The target is a GNAT family acetyltransferase from Gammaproteobacteria.

Target sequence: MSRTTIITDWRTHKTDLSNIRTRVFIEEQAVPEADEWDEYDSDAIHFLVQESNVNAIGCARLLTESNPQGGYLYHIGRVAVLREFRAQGIGHQLMLFIINYCLSTAPDRKIYLHAQTTRRSFYEQLGFCARGSEFMDAGIPHITMWFEAGELQNG

Starting minibinder sequence: MSPEELALRAVQEARNLEEAILALLKFLKRKYKGIQGLDMDRAFELFKKYIRENPGVREVFEAYGSTEDELKKLFVKVYNRDIRKR

In silico complex, binder last:
Amino acid sequence: MSRTTIITDWRTHKTDLSNIRTRVFIEEQAVPEADEWDEYDSDAIHFLVQESNVNAIGCARLLTESNPQGGYLYHIGRVAVLREFRAQGIGHQLMLFIINYCLSTAPDRKIYLHAQTTRRSFYEQLGFCARGSEFMDAGIPHITMWFEAGELQNG
Amino acid sequence: MSPEELALRAVQEARNLEEAILALLKFLKRKYKGIQGLDMDRAFELFKKYIRENPGVREVFEAYGSTEDELKKLFVKVYNRDIRKR
């Protein structure tokens, strides 16, 4: 199996990105359609996992956000792998690719995400630490998690 | 019209305190998208700082006459419902 992760944008890969997010979030997780699509996709960095350079099987989104305390933050979201391709380490490798991109591009920029609480341990294994309290989004409990530089081998 | 002037307008047009909080928070999120990553206390401090530093906005919020505790309770409701998203 040949699997590659590419950096892309909404204009170039909207069809593949939106299809994966529809299948995973809207159809499988019952996220309301109005809650899935927002104004940030058109200007975000997107990641796409391709099998044999043809089949899109996973995706993620990276936002660059101004930090109210100065500078910028990276916000990872919309991390998805199609159901039939799960339990093969694809989500883990996708996250490593994104973390490496962030550290290579702007090493001082903090990285965070809003994890579904049930996925907290997955992100902890990648070096993220939970901060603050739970909140609800689309009827699902979430917790904010921040990447701690000393928790994961860089690369 | 500047984003700050549009924000003031939206705050002034709010029909109640909850709507005023939402209007200001939407502006702050556009200005500081990373606000959604902050813990509640830090986000509330940024919210109060903007009110304090912007007299037109401050006038609207002062007119509601809320205590800080009442303001914070409603801020938490709006922040968790409308601002922090996955």

All structures and effects on binding described here are computed, and none has been tested by experiment.

The first mutant combines G34W, R84L and R86E. In the starting binder, which serves as the parent, Gly34 makes a backbone-to-backbone hydrogen bond with target Ser66, Arg84 rests against target His114 and Phe135, and Arg86 forms a salt bridge with target Glu36. Taken as a set, these mutations appear to disfavor binding in the prediction. The mutant has no reliable pose. A bulky ring beside the backbone bond or an acid facing target Glu36 could be responsible, but the effects cannot be separated.

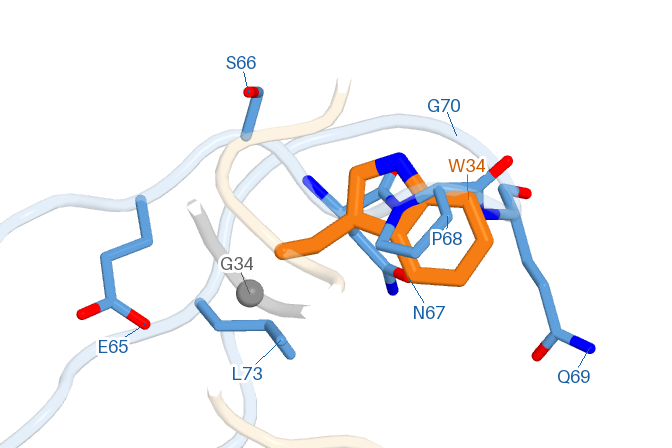
G34W laid onto the parent's pose near target Glu65, Ser66 and Pro68, with the old side chain gray, the new one orange and target residues blue. These views use one predicted model apiece and draw its polar contacts as dashes; the text goes by what most predictions agree on, which may be fewer bonds.

R86M changes only the binder's last residue. Besides its salt bridge, Arg86 lies against target Val31, Arg78 and Asp137 and makes backbone hydrogen bonds to the latter two, despite sharing a charge with Arg78. With R86M, the modeled complex seems more loosely bound. No dependable placement emerges. Methionine is long but uncharged, which suggests that pairing with target Glu36 outweighs any repulsion from target Arg78.

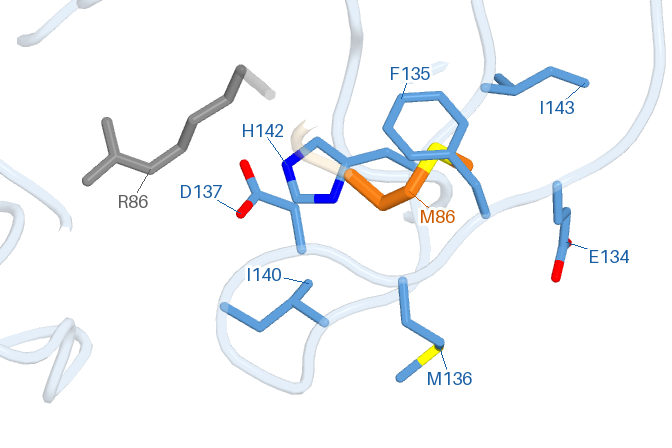
R86M laid onto the parent's pose, with target Phe135, Asp137 and His142.

The next mutant carries I35L, Q36N and R86H. Binder Ile35 grazes target Pro68, Gln36 hydrogen-bonds to target Glu65 and through the backbone to target His114, and Arg86 holds its salt bridge. For this combination, predicted binding worsens. The new contacts are uncertain. Asparagine may be too short to reach target Glu65, and the mostly neutral histidine is probably a poor partner for target Glu36.

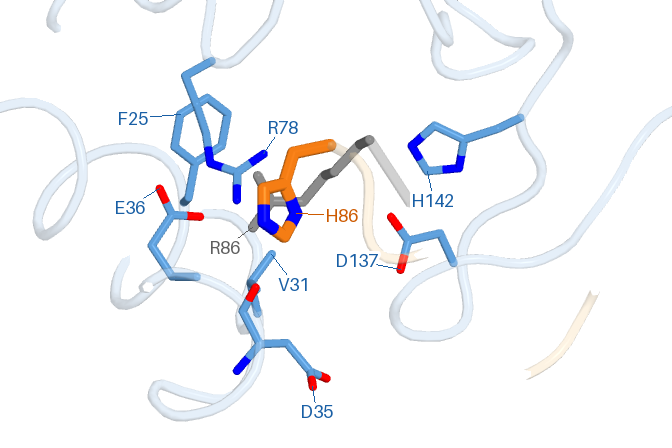
R86H superimposed on the parent's pose among target Val31, Glu36, Arg78 and Asp137.

N80W replaces an asparagine in the binder's sixth helix that only brushes target Phe135 and Met136. Taken on its own, N80W is predicted to disfavor binding. The mutant cannot be placed with confidence, so it is only a guess that the large, rigid indole lacks room here.

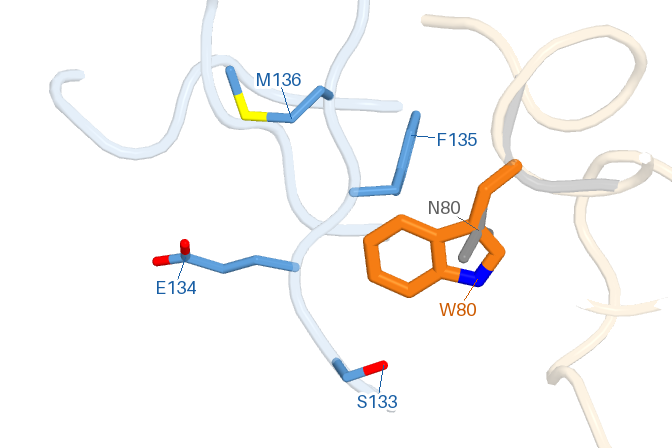
N80W laid onto the parent's pose beside target Ser133, Phe135 and Met136.

N80L puts a smaller hydrophobic residue at the same light contact with target Phe135 and Met136. With N80L, the computed complex seems more loosely bound. Its pose is also unresolved. Hydrophobicity alone is apparently not enough beside target Phe135, and leucine's branched shape may fit poorly.

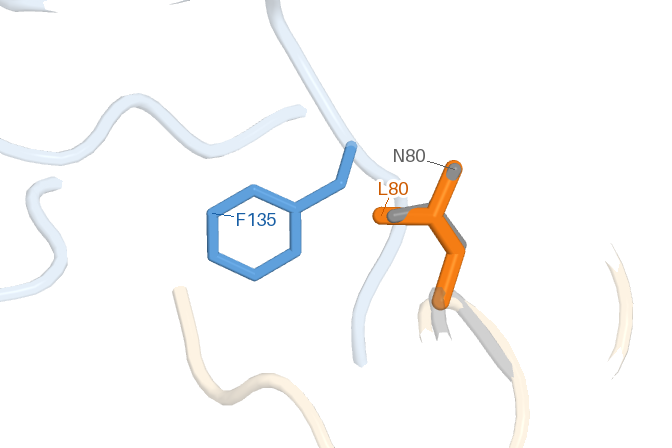
N80L laid onto the parent's pose next to target Phe135.

K85R alters the lysine in the binder's tail that forms a salt bridge with target Asp137. The expected consequence is that binding worsens. There is no trustworthy pose to explain this. Since the charge is kept, the size or geometry of the charged group may matter.

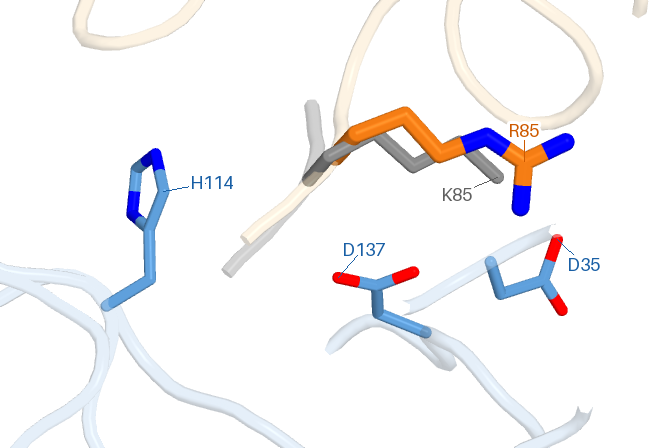
K85R with target Asp35, His114 and Asp137.

Y32V, Q36E and R42M come together. Binder Tyr32 leans on target Pro68, Gln36 bonds to target Glu65 and His114, and Arg42 just reaches target Gln69. Taken together, the mutations appear to disfavor binding in the model, and the starting binder remains the parent. The mutant's placement is unclear. A glutamate could be repelled by target Glu65, and valine offers target Pro68 less surface than an aromatic ring does.

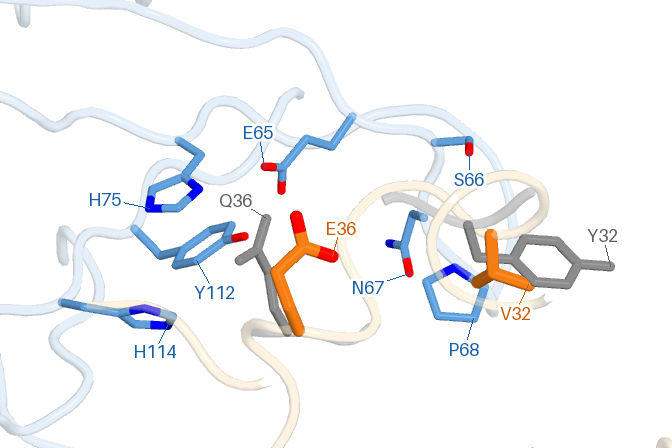
Q36E and Y32V overlaid on the parent's pose near target Glu65, Pro68 and His114.

Another mutant joins K33P, M40N and R84K. Lys33, in the binder's third helix, lies against target Tyr40 and Glu65, binder Met40 has no lasting contact, and Arg84 meets target His114 and Phe135. With these mutations, the predicted complex seems far more tightly bound, and this mutant becomes the parent.

Pro33 now sits against target Glu65 and Ser66, Asn40 grazes target Ser133, and Lys84 keeps the arginine's partners. Elsewhere, binder Ile35 settles onto target Pro68 as Leu38 leaves it, Lys31 loses its backbone bond to target Ser66, and Arg86 leaves target Val31. Proline may steady the start of the helix that presents Gly34 to the target, though no single mutation can be credited.

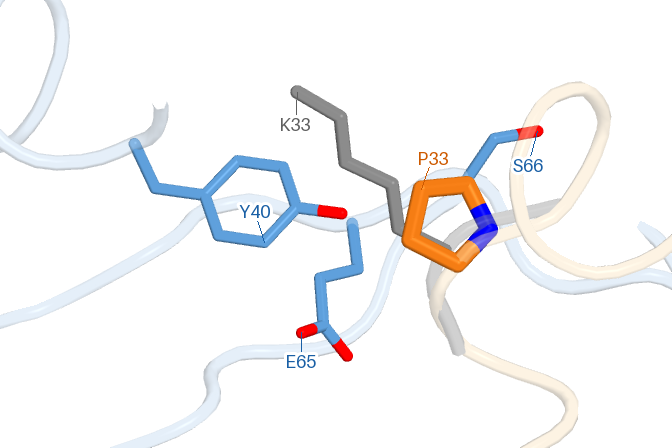
K33P with target Tyr40, Glu65 and Ser66.

G34K, R42L and L46M are made on this new parent, where Gly34 bonds to the backbone of target Ser66, Arg42 skims target Gln69 and Leu46 contacts target Pro68. For this set, predicted binding worsens sharply. No convincing pose is found. Loss of the glycine is a plausible cause, as in the first mutant, but the accompanying mutations may contribute.

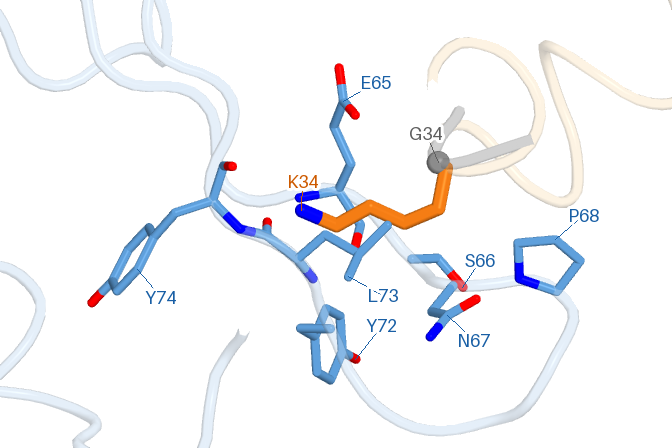
G34K laid onto the parent's pose near target Ser66, Pro68 and Leu73.

R42E reverses a charge in the binder's fourth helix, where Arg42 makes only a glancing contact with target Gln69. Taken on its own, R42E is predicted to favor binding, and it is carried forward. Glu42 touches the same glutamine just as lightly, so the contacts do not explain the gain. A better charge balance within the binder is one possibility.

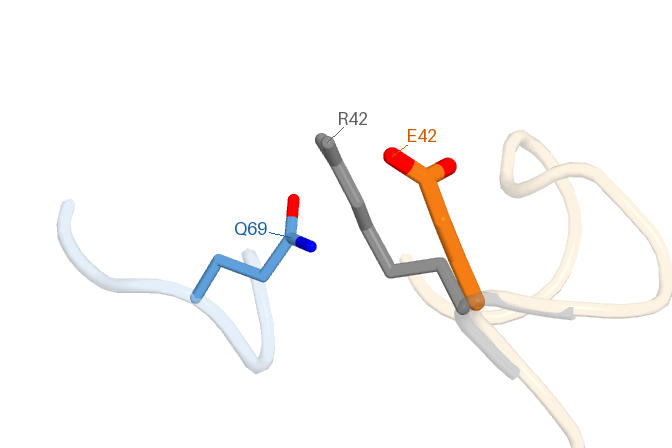
R42E beside target Gln69.

I35V, G37M and N40L follow. In the parent, Ile35 rests on target Pro68, Gly37 makes a backbone hydrogen bond to target Trp146, and Asn40 brushes target Ser133. With these mutations, the modeled complex seems much more loosely bound. Met37 lies against target Leu73, Tyr112 and Trp146, but the hydrogen bond is gone. Val35 hardly reaches target Pro68, and Leu40 has no stable contact. The added hydrophobic packing apparently fails to repay these losses.

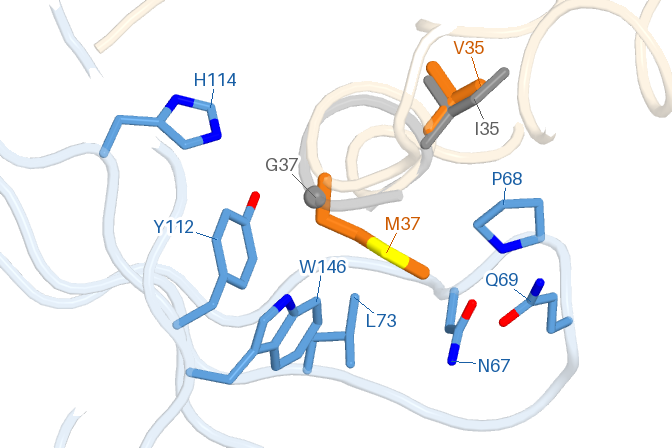
G37M and I35V with target Pro68, Leu73, Tyr112 and Trp146.

N80M returns to binder Asn80, which in the current parent sits against target Phe135. Here, computed binding holds at about the same level, and the parent keeps its asparagine. Met80 contacts target Ser133 and Phe135, while binder Lys84 gains a hydrogen bond to target Thr144. A flexible, unbranched chain may fit more easily than tryptophan or leucine, although those were tried on a different parent.

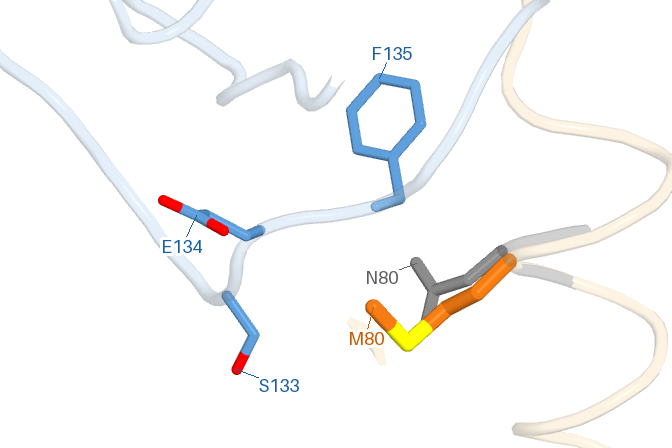
N80M with target Ser133, Glu134 and Phe135.

Q36P replaces the glutamine in the binder's third helix that bonds to target Glu65 and His114. Taken on its own, Q36P appears to disfavor binding strongly in the prediction. The mutant has no well-defined pose. Proline cannot donate a hydrogen bond to target Glu65, and this far into the helix it probably distorts a backbone that itself bonds to the target.

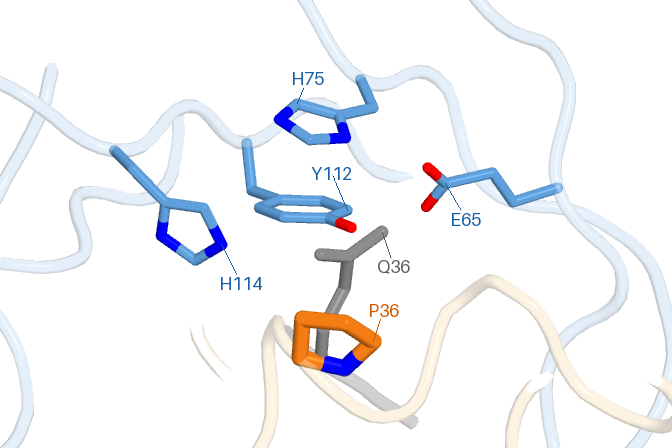
Q36P with target Glu65, His75, Tyr112 and His114.

L46A trims a leucine in the binder's fourth helix that presses on target Pro68. With L46A, the modeled complex seems more tightly bound, and the mutation is kept. Ala46 still touches the proline, while binder Leu38 gains contacts with target Pro68 and Gln69, and Tyr32 with target Ser66. The smaller side chain likely lets this target loop nestle closer to the binder.

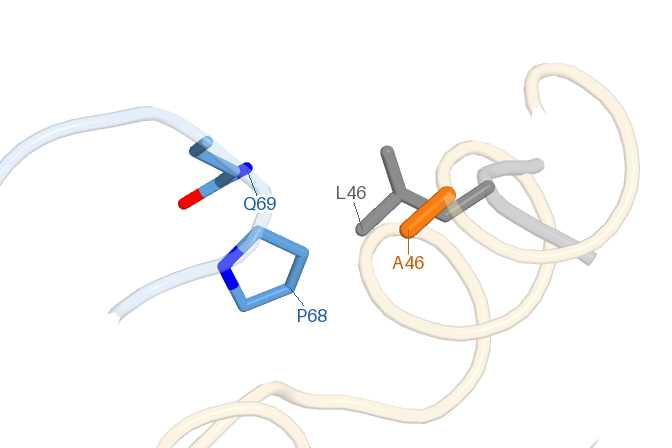
L46A with target Pro68 and Gln69.

G34F changes only the binder glycine whose backbone pairs with that of target Ser66. The predicted consequence is that binding worsens greatly. The binder adopts a different pose, with Phe34 against target Pro68, Leu73, Tyr112 and Trp146 and a backbone bond to Tyr112 in place of Ser66. Together with the tryptophan and lysine mutants, this suggests that the parent's pose has no room for a large side chain here.

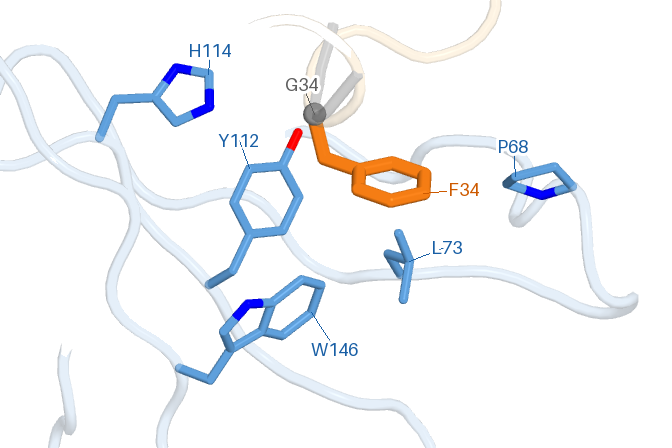
G34F, with the parent laid onto the mutant's pose, among target Pro68, Leu73, Tyr112 and Trp146.

The best design overall carries K33P, M40N, R42E, L46A and R84K. It is predicted to bind far better than the starting binder, with a confidently modeled interface.

Final sequence: MSPEELALRAVQEARNLEEAILALLKFLKRKYPGIQGLDNDEAFEAFKKYIRENPGVREVFEAYGSTEDELKKLFVKVYNRDIKKR

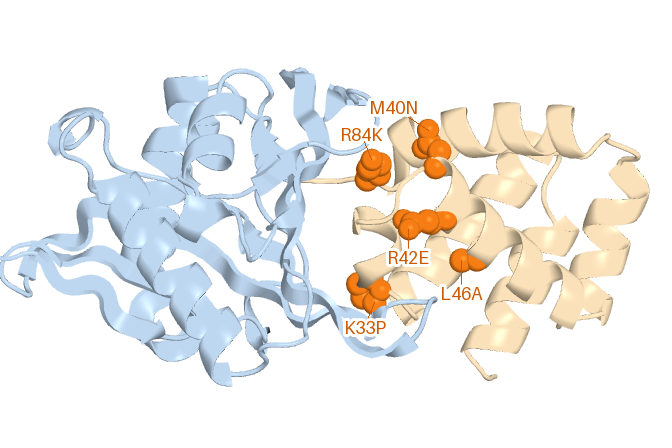
The whole final complex, with the target pale blue, the binder pale orange and the side chains that differ from the start as orange spheres.

The predictions favor a binder that holds this target through two regions. In the first, the binder's third helix makes backbone hydrogen bonds from Gly34, Gln36 and Gly37 to target Ser66, His114 and Trp146, respectively. Glycine is favored at position 34 and probably at 37, and glutamine at 36, while proline is accommodated at 33. Binder Tyr32, Ile35, Leu38 and Ala46 surround target Pro68 with aromatic and aliphatic surface, with a small side chain preferred at 46. Nearby, glutamate is preferred to arginine at 42.

The second region is the binder's basic tail, with Lys84 against target Phe135 and Thr144, Lys85 paired with target Asp137, and Arg86 paired with target Glu36. The predictions argue against large side chains at binder position 34, proline at 36, tryptophan or leucine at 80, arginine at 85 and loss of the positive charge at 86. They also disfavor extra hydrophobic contact that comes at the cost of a backbone hydrogen bond.